# A nanobody against the flagellar rod protein FlgB

A lysine projects from a target helix one turn away from a pair of leucines, placing a positive charge beside a greasy patch. The target is FlgB, a flagellar basal body rod protein from a Planctomycetota bacterium, and the binder is a 119-residue nanobody.

Target sequence: MDDPRLTVLTRLMDVAVQRQQVHAGNLANVNTPGYKARALAFNDAFNQALDEQGLDRALAVRPEVYEPLATPADPDGNDVSSEREVAALAKNKLLFDTYSQLARGKMRLLNTAMTAAPGG

Starting nanobody: QVQLQESGGGLVQAGGSLRLSCAASGSNTIPAFMGWYRQAPGKLRELVAAITANDFEAYADSVKGRFTISRDNAKNTVYLQMNSLKAEDTAVYYCNAETFSYFAGKEYWGQGTQVTVSS

The predicted pose of the binder on its target:
């Protein structure tokens, strides 16, 4: 499949699936002593590579799991906030559904929005 | 880039209605995601309602049945109709958009508009 728009959308959906698994994993460990919440970094690296180096290099960017350390840990060292994780899952689901609908071509008004190279 | 202009905030009595508008400019592309967030004093910013370019809608539990999000594609504008307003709805409301142009998602925020619900 040679349509760069579909290639980008497929990549974004794959990343969204990975992000969903990360946040679901955090929730599954809300009571695990010492557990640190994880997040997935991707969008900034992808967008920077696309802007500076082009689509082929952007598509080579891989998502990276990291620990944000952005919430207070409880006494057992666990820093998972269930409220924050649920909010992240909800936003990620909305974005995944959007990418899926675009990939299926149901949103014809947006079919030209994903041009291959930002010109600046 | 994309610029978001919010309007429609103000003072309203409890039980009343208000309609917020958020106009997106600076691009011919319809944003893939547009949403309203709110932030009350001393609280974190929370998602209130969102709409996708294909009209999929999501709402926070606290506003379901009272708030309705909608979109006018000709004007690149999203609306939040707020009915049965309560004091707890008092907050600064922010428009948020995520475009799907050349990037893996580029997020934009409006300046915020104050909504105050009095008894």
């Amino acid at each position: 499949m040679d349509d760069p728009r579909l290639t980008v959308l497929t990549r974004l959906m794959d990343v969204a699936v990975q992000r969903q698994q990360v946040h679901a994993g955090n929730l599954a460990n809300v009571n695990t002593p010492g557990y640190k919440a994880r997040a997935l970094a991707f969008n900034d690296a992808f967008n920077q590579a696309l802007d500076e180096q082009g689509l082929d290099r952007a598509l080579a960017v891989r998502p990276e799991v990291y620990e944000p350390l952005a919430t207070p840990a409880d006494p057992d060292g666990n820093d998972v906030s269930s409220e924050r994780e649920v909010a992240a899952l909800a936003k990620n689901k909305l974005l995944f559904d959007t990418y899926s609908q675009l990939a299926r071509g149901k949103m014809r008004l947006l079919n030209t929005a994903m041009t291959a190279a930002p010109g600046g | 880039q994309v610029q978001l202009q919010e309007s429609g905030g103000g003072l309203v009595q409890a039980g009343g209605s208000l309609r917020l508008s958020c106009a997106a400019s600076g691009s011919n592309t319809i944003p893939a995601f547009m949403g309203w967030y709110r932030q009350a004093p001393g609280k974190l910013r929370e998602l209130v309602a969102a709409i996708t370019a294909n009209d999929f809608e999501a709402y926070a539990d606290s506003v379901k049945g009272r708030f309705t999000i909608s979109r006018d594609n000709a004007k690149n504008t999203v609306y939040l109709q707020m009915n049965s307003l309560k004091a707890e709805d008092t907050a600064v409301y922010y428009c948020n958009a995520e475009t799907f142009s050349y990037f893996a998602g580029k997020e934009y925020w409006g300046q915020g508009t104050q909504v105050t619900v009095s008894s």

All structures and outcomes here are computed, and none has been confirmed by experiment. Numbering runs sequentially along each chain rather than by an antibody scheme. Each candidate adds mutations to the incumbent, the best nanobody so far.

## CDR3 and the flanks of CDR2

Binder Ala104 rests against target Asn43 and Phe46, and its backbone hydrogen-bonds to target Asn43 and Asn47. If the binder carried Ala104Gly, would binding get stronger?

Prediction: No, it would weaken. No reliable pose emerges. Glycine probably costs both methyl packing and loop stiffness.

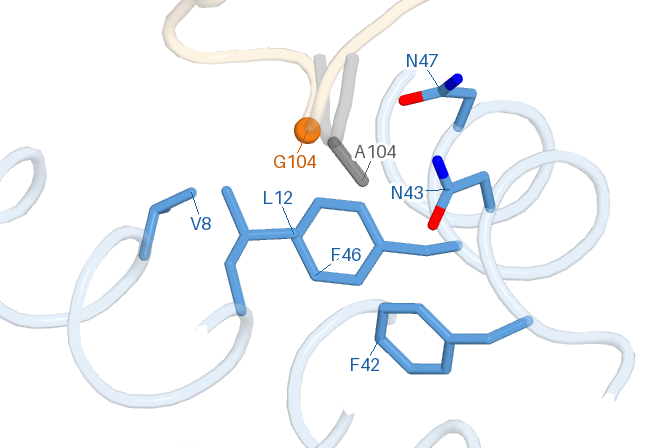
Ala104Gly near target Asn43, Phe46 and Asn47, with the old side chain gray, the new one orange and target residues blue. Here and below, any dashes link polar atoms that lie close in one sampled model; the text goes by what most predictions agree on, which may be fewer bonds.

Binder Ala50 grazes target Leu94. Would you keep Ala50Pro or drop it?

Prediction: Drop it; binding suffers. The candidate's placement is uncertain, perhaps because proline distorts the strand leading into CDR2.

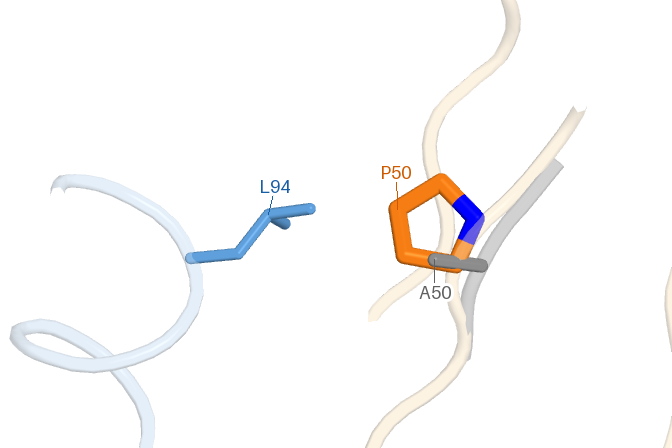
Ala50Pro, laid onto the incumbent's pose, beside target Leu94.

Binder Phe100 lies against target Tyr99, Leu102 and Met114. Does Phe100Asn strengthen, weaken or preserve binding?

Prediction: It weakens binding, by this estimate. New contacts cannot be assigned, but a small amide seems ill suited to this hydrophobic patch.

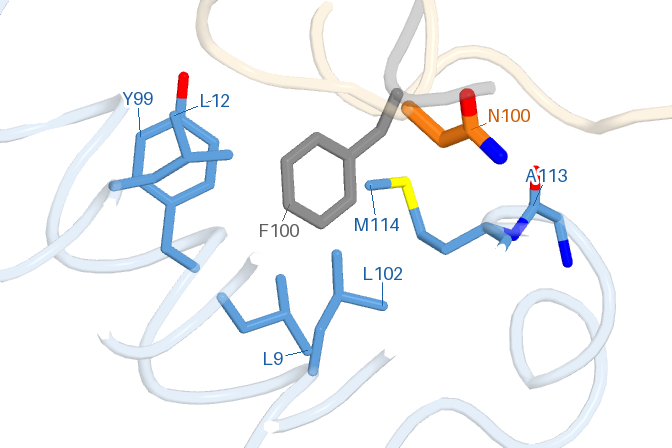
Phe100Asn, overlaid on the incumbent's pose, near target Tyr99, Leu102 and Met114.

Binder Ala58 touches target Leu94. Say we introduce Ala58Gly: gain, loss or no real change?

Prediction: Loss. The model finds no convincing arrangement. Even a methyl group may provide useful cover for that leucine.

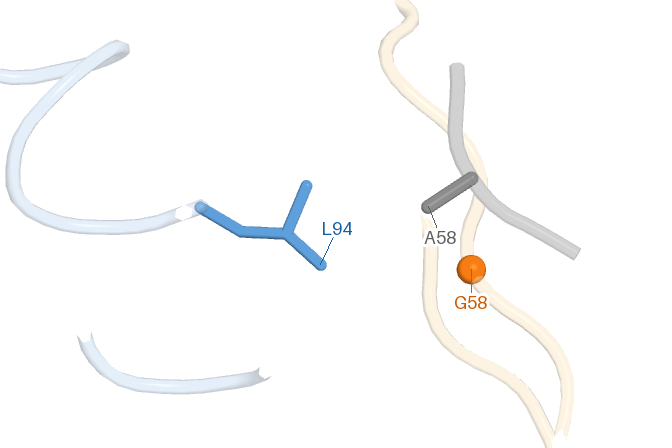
Ala58Gly beside target Leu94.

## The helix face and its rim

Binder Phe56 brushes target Leu94 and Asp97. Is Phe56Tyr worse at binding than the incumbent?

Prediction: No, it is about equivalent. Tyrosine sits more firmly on both residues, but CDR3 loses packing against target Tyr99 and Asn43, possibly cancelling the benefit. The incumbent stays.

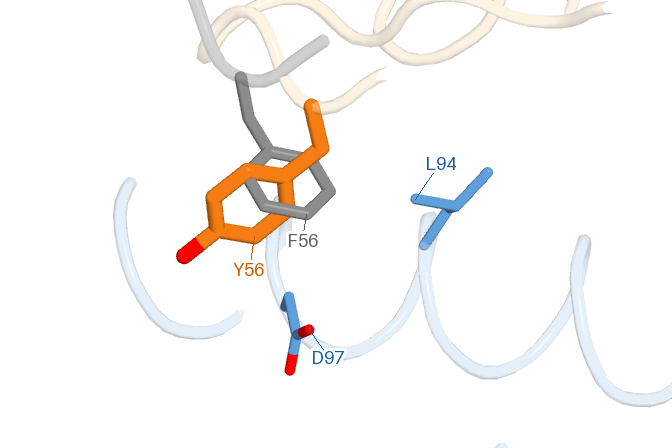
Phe56Tyr beside target Leu94 and Asp97.

Binder Thr29 has no lasting contact, while Thr52 just reaches target Leu94 and Thr98. Would Thr29Phe/Thr52Trp lose grip on the target?

Prediction: Yes, its grip would loosen. The pose is unresolved. Tryptophan may crowd the helix, though either mutation could be responsible.

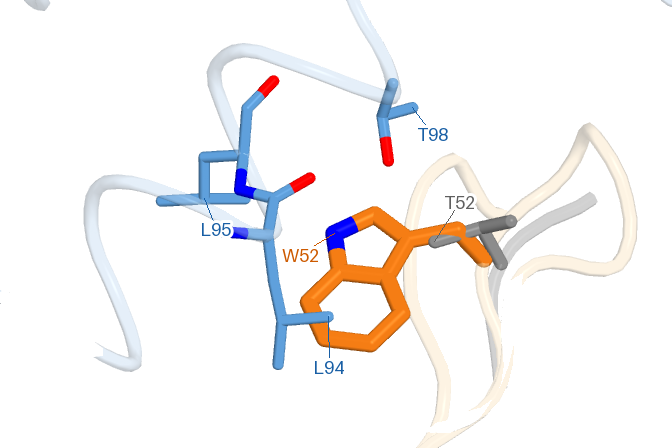
Thr52Trp, laid onto the incumbent's pose, near target Leu94, Leu95 and Thr98.

Binder Phe33 covers target Leu94 and Leu95, and binder Tyr102 skims target Leu50. With Phe33Val/Tyr102Asp, would binding get stronger?

Prediction: No, it would weaken instead. No dependable pose appears. Reduced cover for the leucines is a plausible cause, but the pair leaves blame unassigned.

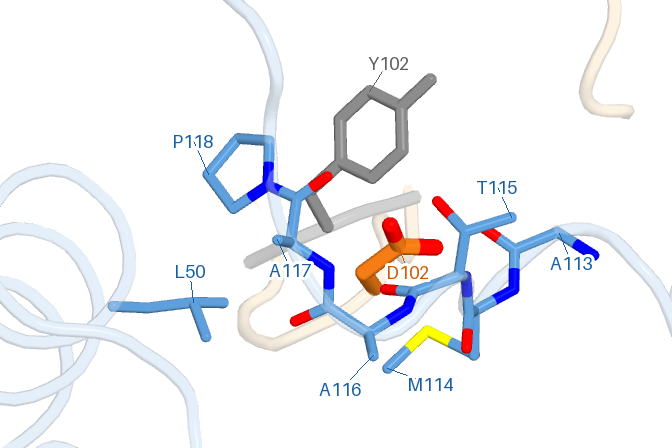
Tyr102Asp, overlaid on the incumbent's pose, near target Leu50 and Met114.

Binder Thr52 makes only glancing contact with target Leu94 and Thr98. Would you keep Thr52Asn or drop it?

Prediction: Keep it; binding improves greatly. Asn52 nestles against target Leu94 and hydrogen-bonds to its backbone and to target Asp97. Binder Ala32 gains packing and a backbone hydrogen bond with target Thr98. The amide appears to anchor the loops, outweighing a new approach of like charges between binder Glu46 and target Glu83. This candidate becomes the incumbent.

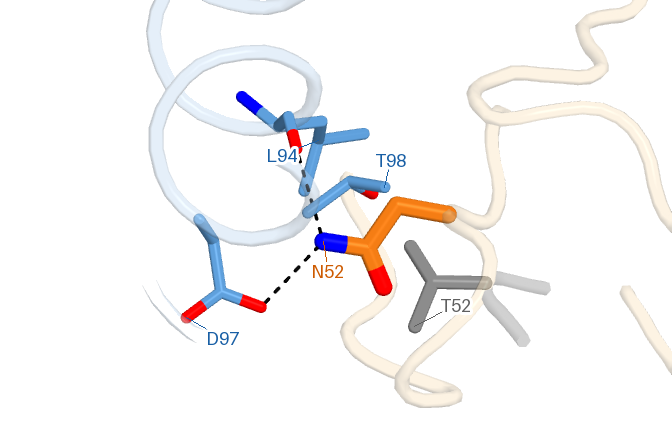
Thr52Asn among target Leu94, Asp97 and Thr98.

## The CDR3 side chains

Binder Phe100 now contacts target Leu9, Leu12, Tyr99 and Leu102. What is your best estimate for Phe100Leu: stronger, weaker or preserved binding?

Prediction: Roughly preserved. Of those partners, leucine keeps only Tyr99, and binder Glu98 loses packing against target Lys91. Given the asparagine result, hydrophobicity may matter more here than a ring. Phe100 stays.

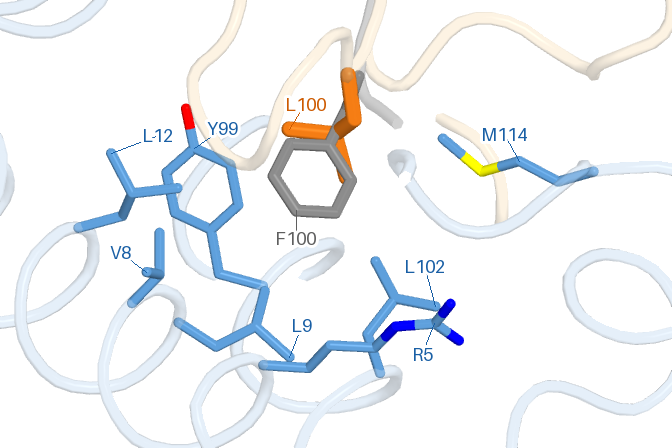
Phe100Leu near target Leu9, Leu12, Tyr99 and Leu102.

Binder Glu98 meets the target through a salt bridge to Lys91, a hydrogen bond to Asn43 and packing against Lys91 and Leu95. Binder Phe103 leans on target Asn47 and Leu50. Say we engineer Glu98Asn/Phe103Asp: gain, loss or no real change?

Prediction: Gain. Asn98 hydrogen-bonds to target Lys91 and still touches Leu95, while Asp103 retains target Asn47. Binder Asn28 reaches target Leu110, and binder Gly105 gains a backbone hydrogen bond to target Asn47. A neutral partner may suffice for the lysine, but neither mutation can be credited alone. Both carry forward.

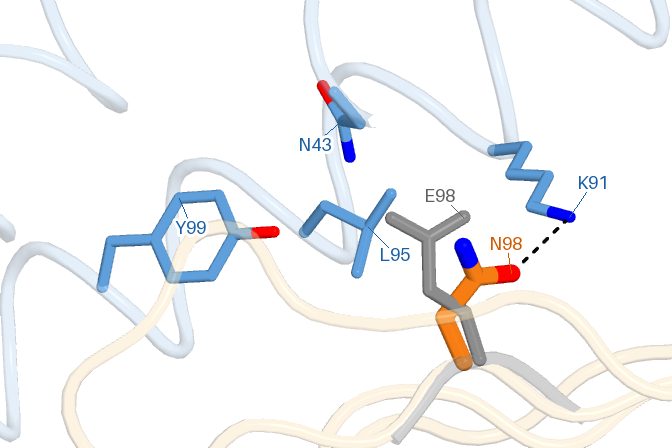
Glu98Asn near target Asn43, Lys91 and Leu95.

## The loop tips and CDR1

Binder Asn54 hydrogen-bonds to target Asp97 and touches target Gln101 and Met107. Is Asn54Phe worse at binding than the incumbent?

Prediction: Yes, far worse. The ring contacts target Thr98, Gln101, Leu102 and Leu110, but the Asp97 bond disappears and the pose shifts. CDR1 also loses contacts with the target loop from Leu109 to Asn111. Extra packing seemingly cannot replace a well-placed polar bond.

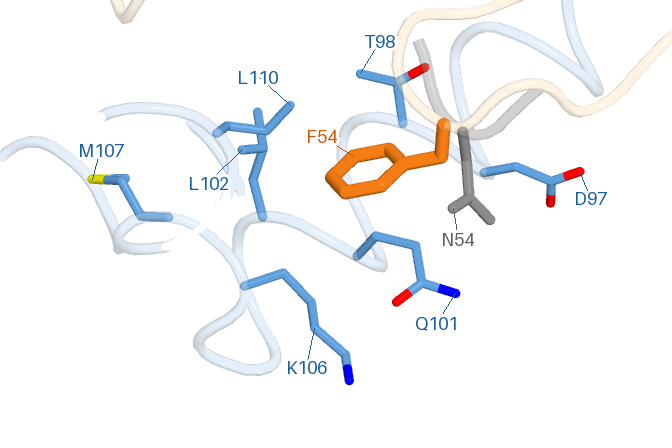
Asn54Phe near target Asp97, Gln101 and Met107.

Binder Ala32 touches target Thr98 and bonds to it through the backbone, while the backbone of binder Gly105 bonds to target Asn47. Would Ala32Leu/Gly105Leu lose grip?

Prediction: Yes, its grip would loosen sharply. Leu32 adds target Leu102, and Leu105 adds target Leu12, Asn43 and Phe46. However, the binder shifts and CDR1 loses the same loop contacts, suggesting that the combined bulk disturbs its seating.

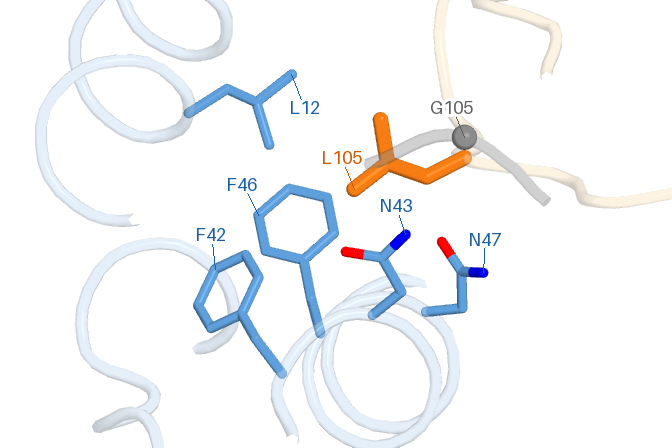
Gly105Leu near target Leu12, Asn43, Phe46 and Asn47.

Binder Gly105 offers just its backbone bond to target Asn47. With Gly105Leu alone, would binding get stronger?

Prediction: No, it would weaken. Leucine keeps that bond and reaches target Leu12, Phe42, Asn43 and Phe46, yet the pose moves and CDR1 again sheds contacts. The side chain probably fits only by displacing the binder.

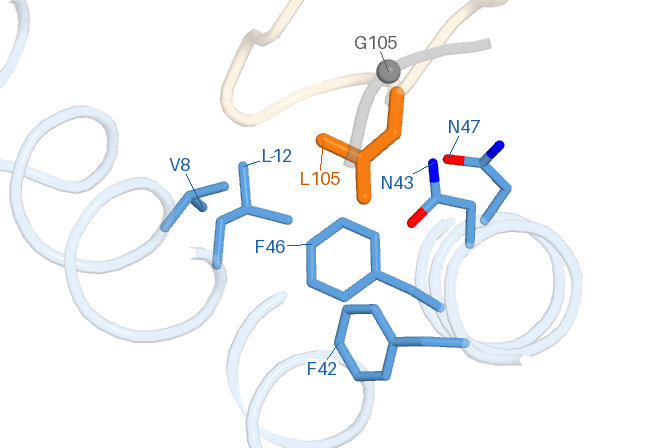
Gly105Leu beside target Leu12, Phe42, Asn43 and Phe46.

Binder Ala104 still touches target Asn43 and Phe46, with backbone bonds to target Asn43 and Asn47. In this incumbent, would you keep Ala104Gly or drop it?

Prediction: Drop it; binding suffers badly. Glycine retains only the Asn43 bond, and binder Ile30 loses packing against target Leu109. Losses in both backgrounds suggest that the methyl helps seat this turn.

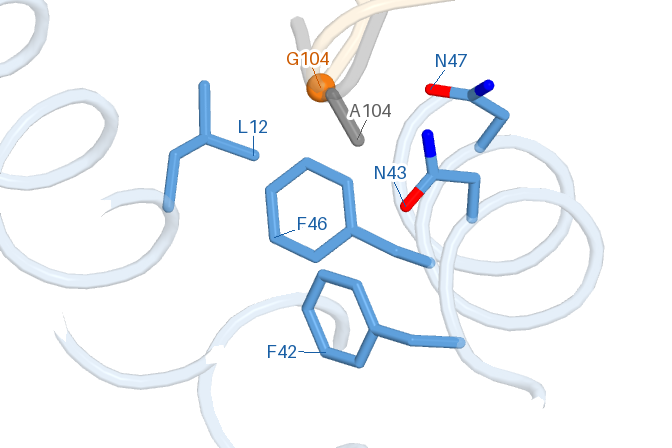
Ala104Gly near target Asn43, Phe46 and Asn47.

Binder Asp103 touches target Asn47. Would you expect Asp103Gln to strengthen, weaken or preserve binding?

Prediction: It weakens binding greatly. Glutamine adds contact with target Leu50 and a hydrogen bond to target Asp51, so local contacts do not explain the result. CDR1's lost contacts with the target loop may contribute.

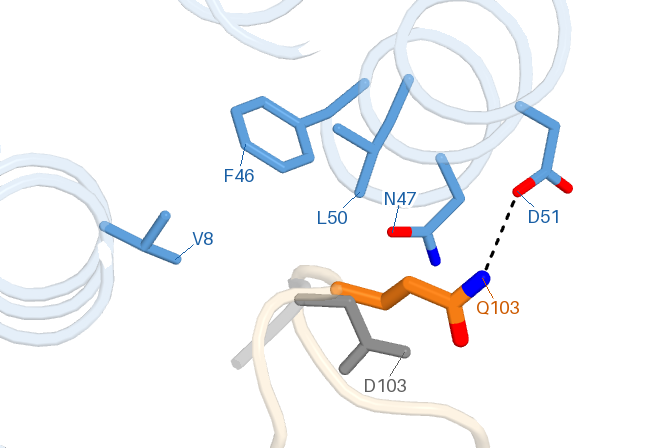
Asp103Gln beside target Asn47, Leu50 and Asp51.

Binder Ala32 sits against target Thr98, hydrogen-bonded through its backbone. Say we introduce Ala32Leu alone: gain, loss or no real change?

Prediction: A large loss. Leucine still touches Thr98, but the backbone bond goes, as do CDR1 contacts with the target loop. Its bulk likely holds the backbone away from the helix.

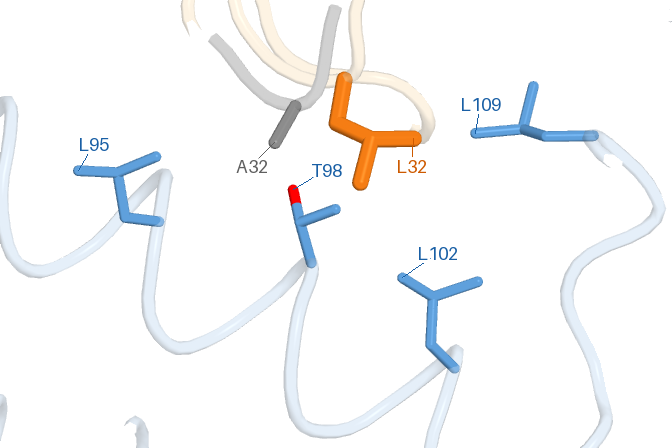
Ala32Leu near target Thr98, Leu102 and Leu109.

Binder Phe33 now spans target Lys91, Leu94 and Leu95. Is Phe33Val worse at binding than the incumbent?

Prediction: Yes, it is worse. Valine keeps the leucines but misses the lysine, and CDR1 again loses loop contacts. New hydrogen bonds from binder Tyr37 and Arg45 to target Lys91 and Arg84 apparently cannot make up for the ring's breadth.

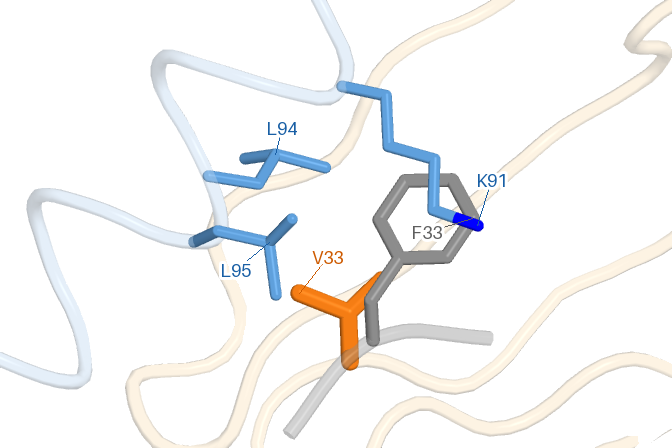
Phe33Val beside target Lys91, Leu94 and Leu95.

## The whole interface

The best design carries Thr52Asn/Glu98Asn/Phe103Asp. It is predicted to bind far better than the start, with a confidently modelled interface.

Final nanobody: QVQLQESGGGLVQAGGSLRLSCAASGSNTIPAFMGWYRQAPGKLRELVAAINANDFEAYADSVKGRFTISRDNAKNTVYLQMNSLKAEDTAVYYCNANTFSYDAGKEYWGQGTQVTVSS

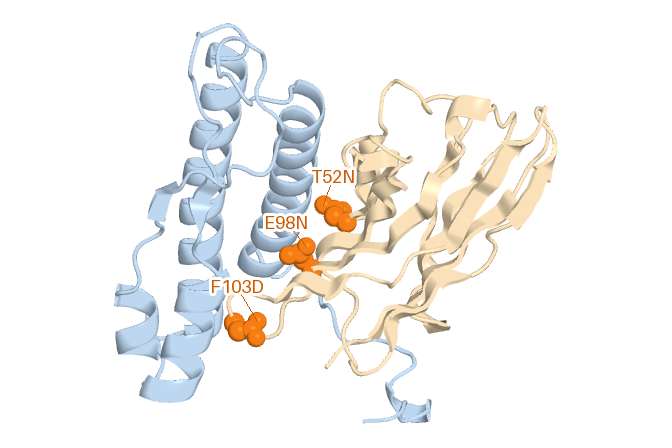
The final complex, with the target pale blue, the binder pale orange and side chains that differ from the start as orange spheres.

Along the target helix from Lys91 to Leu102, the predictions favor hydrophobic cover edged with hydrogen bonds. On the binder, that means a broad ring at 33, alanine at 58, a sizeable hydrophobic residue at 100, and asparagines at 52 and 54 facing target Asp97. Binder Asn98 and Asp103 are favored as a pair, with Asn98 joining binder Asn96 and Glu107 around target Lys91.

Where the binder's backbone meets target Thr98, Asn43 and Asn47, the predictions favor small residues: alanine at 32 and 104, and glycine at 105. They argue against leucine at 32 or 105, phenylalanine at 54, glycine at 58 or 104, proline at 50, asparagine at 100 and glutamine at 103. Added local contact is a poor predicted trade when CDR1 loses contacts with the target loop from Leu109 to Asn111.